# Redesigning a minibinder for a ricin B lectin domain protein

The target was a ricin B lectin domain-containing protein from Polymorphospora rubra.

Target sequence: MRKVWKIAATMTLPAIAVLGLSTLTKTDSPNSSTPAPPATRSNSIVDTTAAGPFNIYNPVTGKCMDLVGAGAGRPGDPVIQYTCDNTEADNQRWYVDYRRGFSSFTIRNAKSGLCVDLPGTAAPANGTALIQRTCTPSPNDNQLFYFEDELLRNVKGDSCVAGADGNGATLGTYICLVADDHWWQLLW

Starting binder sequence: MNVLILLDEEGNVLDIEPVKDDEELIEEYVKEYAKEYGVEPTKTIKDLDYDDPEYQSYLKQYNERYR

The predicted pose of the binder on its target:
Amino acid sequence: MRKVWKIAATMTLPAIAVLGLSTLTKTDSPNSSTPAPPATRSNSIVDTTAAGPFNIYNPVTGKCMDLVGAGAGRPGDPVIQYTCDNTEADNQRWYVDYRRGFSSFTIRNAKSGLCVDLPGTAAPANGTALIQRTCTPSPNDNQLFYFEDELLRNVKGDSCVAGADGNGATLGTYICLVADDHWWQLLW
Amino acid sequence: MNVLILLDEEGNVLDIEPVKDDEELIEEYVKEYAKEYGVEPTKTIKDLDYDDPEYQSYLKQYNERYR
Repeated sequence: MRKVWKIAATMTLPAIAVLGLSTLTKTDSPNSSTPAPPATRSNSIVDTTAAGPFNIYNPVTGKCMDLVGAGAGRPGDPVIQYTCDNTEADNQRWYVDYRRGFSSFTIRNAKSGLCVDLPGTAAPANGTALIQRTCTPSPNDNQLFYFEDELLRNVKGDSCVAGADGNGATLGTYICLVADDHWWQLLW
Repeated sequence: MNVLILLDEEGNVLDIEPVKDDEELIEEYVKEYAKEYGVEPTKTIKDLDYDDPEYQSYLKQYNERYR
């Protein structure tokens, strides 16, 4: 059984083992089997600390966040869902780069080095597609996400990543509803 | 959730983000923000849920500034 990695501090039992995972910003445990880039000094605002890499798993669809094809793809390519692959060589592995002191993070693909992005500047239309794009250090970009319970919410877009229908379907965001396909978990 | 709200001298919302209870790191962020953008922000931290009308009001104000 794969362990769920939670970023939020609220854990159930045996919460201690899972809490170490969910409070990653405090524990700062970037000891992944894949070298993460150091916390960037190109972002003069706040240092970041990498966690992961993880599968980003939807327990309702049974699918994982993925990139089109088997490779790194290109900036602007859609972020999709696909049958989860437990190998670390796949393009379904993501770092969570949190800003220390914040609940929010960017989501960086381990193969491409690009970040999940919600195009636009504000509350986009329901179904707006997620893309990958050059990671930006600005708090004003739509690359900041956080978990609220198991909802993966975009900070500035005020929307939740929803599951889609089938392999290869592009993931998008919707107004955060009490809909069960909006749930995501970080798996090791 | 704890929410950081940064305001300018006119009360415009410069930033709104969920934060952890780590005041030292938040103060460092505010100082770097001031340096980067040439402003003197006022920091407020409130315990607001995402559906709280106050949170939504701040977020709307932020987004109108960046249209």

All structures and binding effects here were predicted from computer models, and none was measured.

## 1. Position 36

The starting design served as the template, the best design so far. The first variant put aspartate in place of the binder's Glu36, which rested against the target's Ile45. Relative to the template, this was predicted to be detrimental to binding. No reliable pose emerged. Aspartate keeps the charge but is one carbon shorter, so reach may have mattered.

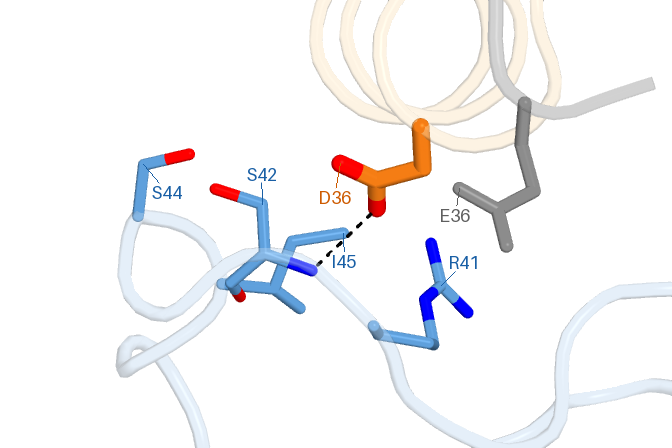
Aspartate in place of Glu36 near the target's Ser44 and Ile45, with the old side chain gray, the new one orange and target residues blue. The close-ups each come from a single predicted structure, whose polar contacts are dashed; the text follows the consensus of the predictions, so the two can differ.

## 2. Position 50

Aspartate went in place of the binder's Tyr50, a loop residue lying against the target's Glu148 and Arg153. Predicted binding went down, and the variant could not be placed with confidence. The change probably sacrificed a broad packing surface while bringing negative charge near Glu148.

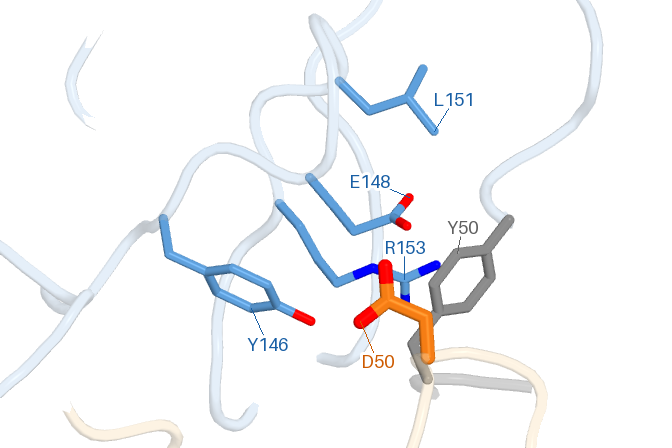
Aspartate in place of Tyr50, overlaid on the template's pose near the target's Glu148 and Arg153.

## 3. Position 56

The binder's second helix received aspartate in place of Gln56, which hydrogen-bonded to the target's Asp158. The computed effect was unfavorable, and the pose became uncertain. Glutamine can donate a hydrogen bond to a carboxylate, whereas aspartate would likely repel it.

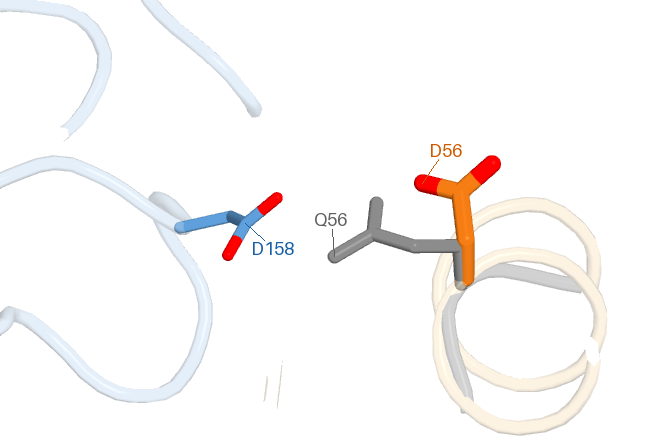
Aspartate in place of Gln56, overlaid on the template's pose beside the target's Asp158.

## 4. Position 21

This variant had tryptophan in place of the binder's Asp21, a loop residue with no consistent target contact. The change was predicted to be strongly detrimental and gave no dependable pose. The contacts did not explain this, though the bulky ring may have disturbed the loop.

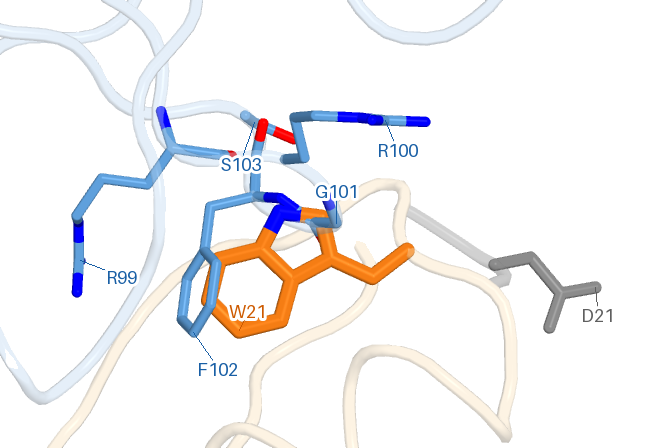
Tryptophan in place of Asp21, overlaid on the template's pose near the target's Arg99 to Ser103.

## 5. Positions 29 and 36

The binder's first helix took arginine in place of Tyr29 and alanine in place of Glu36. Both original residues touched the target's Ile45, and Tyr29 also met Val46 and Phe102. Predicted binding fell sharply, with no convincing pose. Arginine seemed a poor match for that hydrophobic patch, but neither change was tested alone.

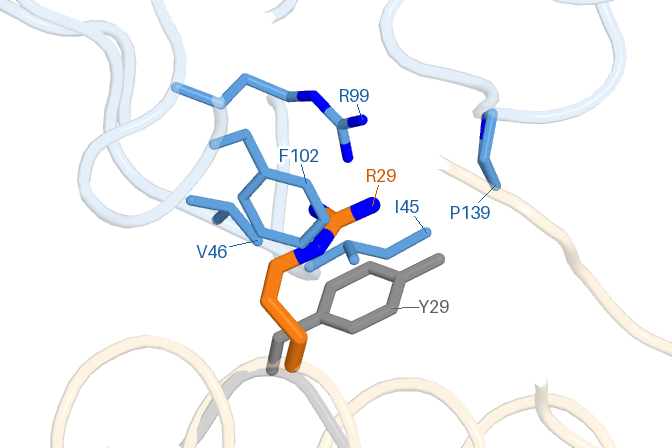
Arginine in place of Tyr29, overlaid on the template's pose near the target's Ile45, Val46 and Phe102.

## 6. Position 14

Isoleucine went in place of the binder's Leu14, a second-strand residue that only grazed the target's Asn140. The prediction was neutral, and the template was kept. Isoleucine made the same faint contact. Elsewhere, the binder's Tyr37 gained contacts with the target's Ser138 and Pro139, while the binder's Glu17, Pro18 and Glu36 lost some. These shifts may have balanced out.

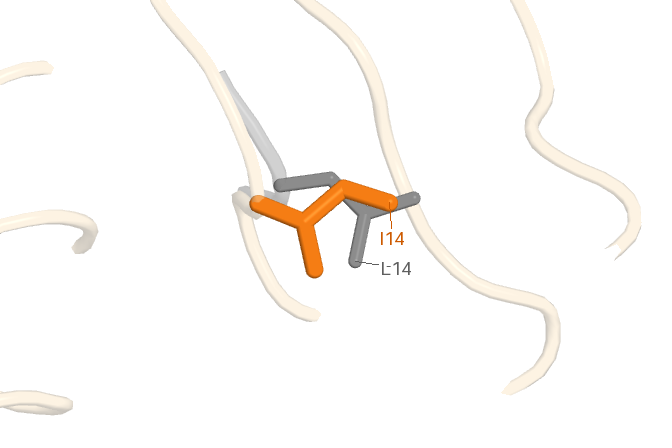
Isoleucine in place of Leu14, with no target residue close enough to draw.

## 7. Position 36

Next came glutamine in place of the binder's Glu36, the neighbor of the target's Ile45. This was expected to weaken binding relative to the template, and no reliable pose was found. Glutamine keeps the length and aspartate the charge, so both properties may have mattered, although contact with Ile45 did not explain a need for charge.

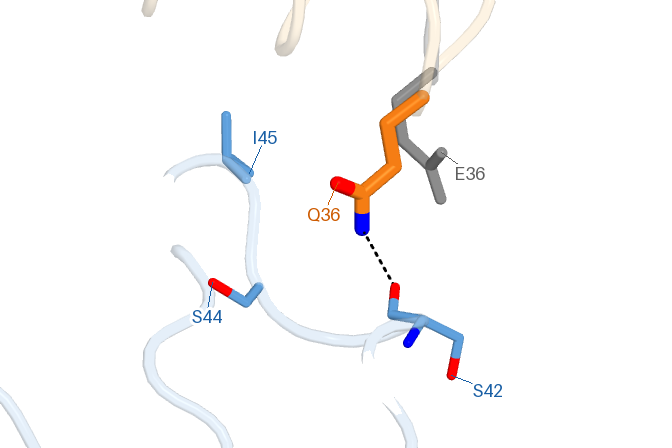
Glutamine in place of Glu36 near the target's Ser42, Ser44 and Ile45.

## 8. Position 55

The binder's second helix received lysine in place of Tyr55, which lightly brushed the target's Tyr146, Val155 and Asp158. Predicted binding went up, and this variant became the template. Lysine formed a salt bridge with Asp158, which apparently outweighed its closeness to the target's positively charged Arg153.

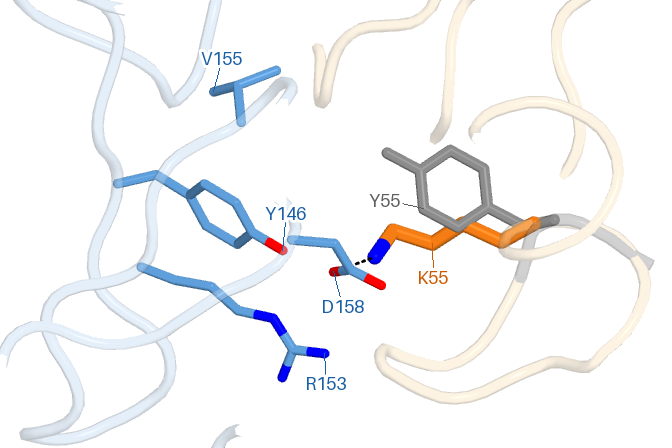
Lysine in place of Tyr55 among the target's Tyr146, Arg153, Val155 and Asp158.

## 9. Positions 25 and 67

This variant put alanine in place of both Leu25 and Arg67 of the binder. Leu25 lay against the target's Arg100 and Gly101, while the terminal Arg67 had no lasting contact. The computed effect was favorable, and both changes joined the template.

The binder's Ala25 still touched Arg100, and its Ala67 skimmed the target's Ala122. The binder's Asp22 and Glu24 gained salt bridges with Arg100. A smaller residue at 25 may have let that arginine approach them, but the two changes were never separated.

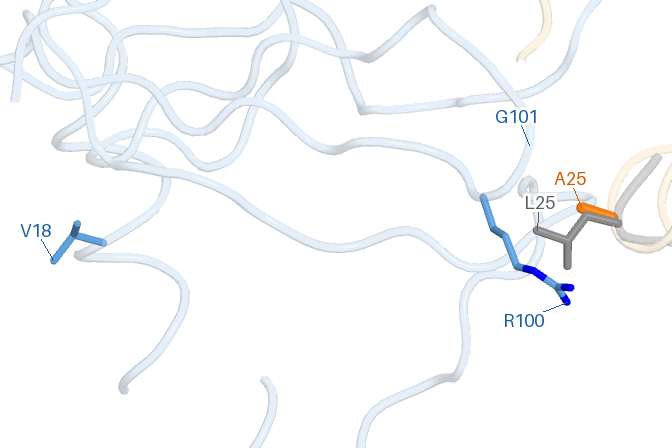
Alanine in place of Leu25 near the target's Arg100 and Gly101.

## 10. Position 62

Arginine went in place of the binder's Tyr62. In the template, this second-helix tyrosine leaned on the target's Lys156 and hydrogen-bonded to it, to Asn140 and to the backbone of Pro139. The change was predicted to be strongly detrimental.

Arginine still touched Lys156 and bonded to its backbone, but lost the other two partners. Despite small gains elsewhere, the binder's Asp15 also lost its salt bridge to Lys156. A flexible, positive side chain probably suited this lysine-lined site less well than a neutral ring.

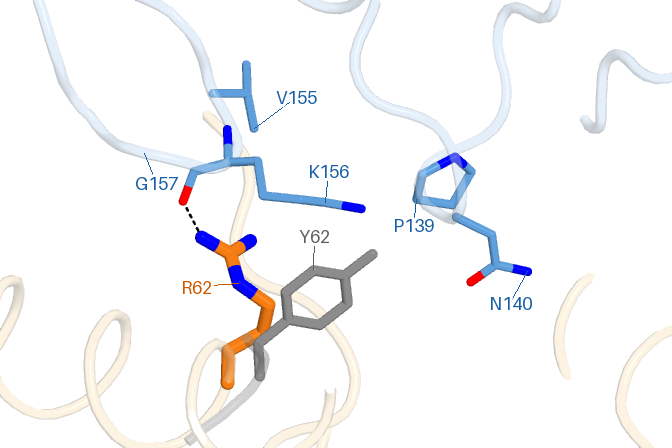
Arginine in place of Tyr62 near the target's Pro139, Asn140 and Lys156.

## 11. Position 4

The binder's first strand took isoleucine in place of Leu4, which packed against the target's Phe102. Predicted binding dropped. Isoleucine scarcely reached the ring, suggesting that side-chain shape mattered here as well as hydrophobicity.

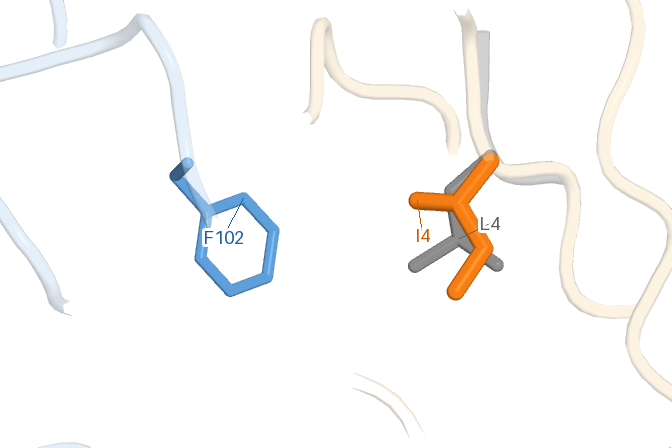
Isoleucine in place of Leu4 beside the target's Phe102.

## 12. Positions 4 and 32

This variant combined phenylalanine in place of the binder's Leu4 with histidine in place of its Glu32. The original residues touched the target's Phe102 and Ile45, respectively. The prediction was highly unfavorable, with no trustworthy pose. Either new ring might have fitted poorly, and their effects could not be told apart.

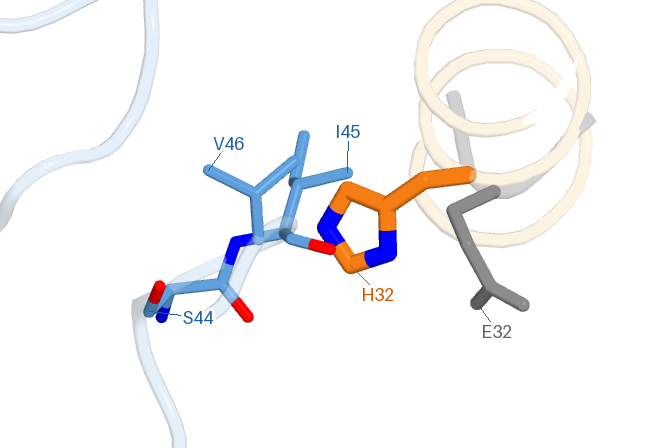
Histidine in place of Glu32, overlaid on the template's pose near the target's Ser44, Ile45 and Val46.

## 13. Position 20

Threonine went in place of the binder's Lys20, a loop residue that touched the target's Gly101 and Phe102 and shared a backbone hydrogen bond with Gly101. This was predicted to be strongly beneficial, and the variant became the template.

Threonine gave up the Phe102 contact but kept the backbone bond and added another hydrogen bond to the backbone of Gly101. The pose shifted, and the binder's Val19 gained a backbone hydrogen bond to the target's Ser103. Some contacts were lost, including the salt bridge from the binder's Asp15 to the target's Lys156. The short, hydroxyl-bearing side chain probably helped fasten the two loops together.

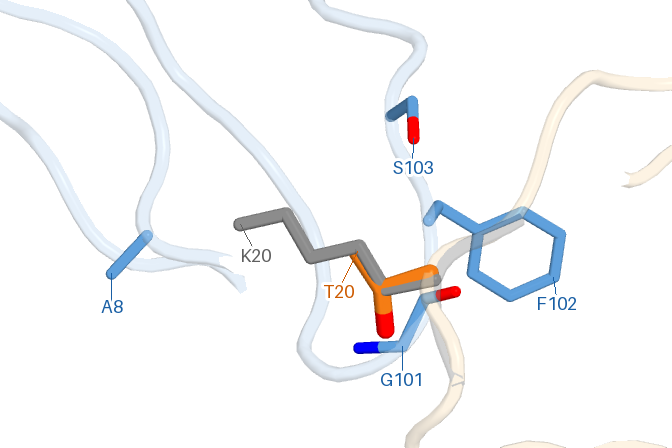
Threonine in place of Lys20 near the target's Gly101, Phe102 and Ser103, with the old binder overlaid on the new pose.

## 14. Positions 37 and 62

The binder received methionine in place of Tyr37 and glutamate in place of Tyr62. Tyr37 lay against the target's Pro38, Ala39 and Ile45, and Tyr62 against Pro139 and Lys156. Predicted binding fell steeply, and the pose could not be established. Losing two aromatic surfaces was a plausible cause, though neither change could be singled out.

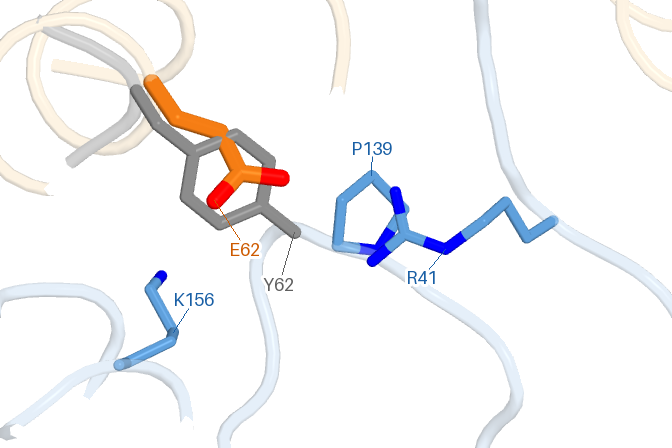
Glutamate in place of Tyr62, overlaid on the template's pose near the target's Pro139 and Lys156.

## 15. Position 50

Valine went in place of the binder's Tyr50, which still rested on the target's Glu148 and Arg153. The computed effect was unfavorable. Valine touched both residues and the target's Tyr146, but the pose moved and the binder's Gln56 lost its hydrogen bond to the target's Asp158. Together with the aspartate result, this suggested that a small side chain could not supply the ring's support.

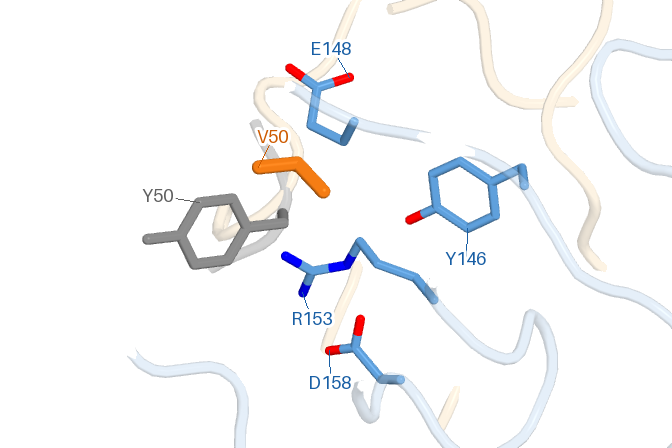
Valine in place of Tyr50 near the target's Tyr146, Glu148 and Arg153.

## 16. Position 63

The binder's second helix took histidine in place of Asn63, which touched the target's Ala123 and Lys156 and hydrogen-bonded to the latter's backbone. This was predicted to be strongly detrimental.

Histidine bonded to the backbones of both residues but no longer packed against Lys156. The pose shifted, separating the binder's Tyr62 from the target's Pro139 and breaking the bond between the binder's Val19 and the target's Ser103. The larger ring probably won its extra hydrogen bond at the expense of overall fit.

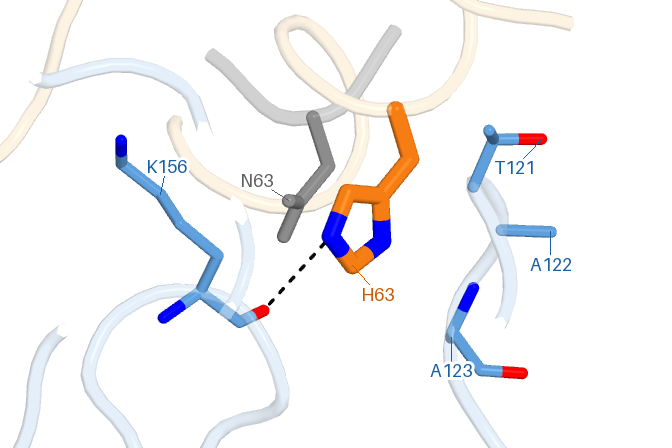
Histidine in place of Asn63 near the target's Ala123 and Lys156.

## The final design

Variant 13 was the best overall, carrying Thr20, Ala25, Lys55 and Ala67. It had a confidently modelled interface and was predicted to bind far better than the starting design.

Final binder sequence: MNVLILLDEEGNVLDIEPVTDDEEAIEEYVKEYAKEYGVEPTKTIKDLDYDDPEKQSYLKQYNERYA

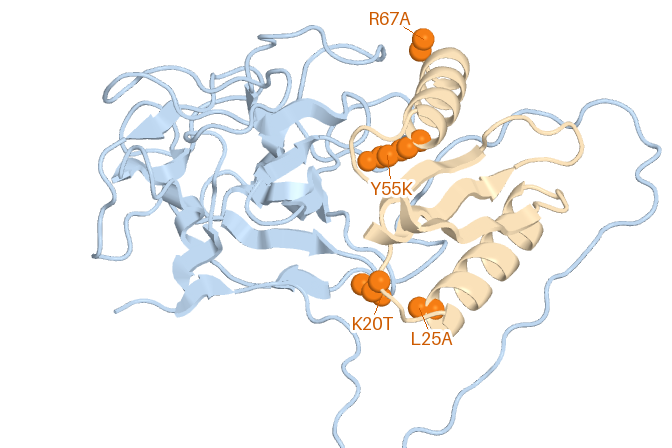
The final complex, with the target pale blue, the binder pale orange and the changed side chains as orange spheres.

## What the predictions favored

Along the target's loop from Arg99 to Ser104, the predictions favored hydrogen bonds from binder residues 17 to 20, with threonine at 20. The binder's Glu17 paired with the target's Arg99, while the binder's Asp22, Glu24 and Glu28 surrounded the target's Arg100 beside a small residue at binder position 25. The target's hydrophobic Phe102 and Ile45 were covered by the binder's Leu4, Tyr29, Glu32 and Tyr37.

Facing the target's Asp158, the models preferred hydrogen-bond donors: the binder's positive Lys55 and neutral Gln56. They also favored keeping the binder's aromatic Tyr50 and Tyr62, its compact Asn63, and its Glu36, although that last residue had no steady contact in the final model.

The predictions argued against acidic residues at binder positions 50 and 56, valine at 50, arginine at 62, isoleucine at 4, and added rings at 21 or 63.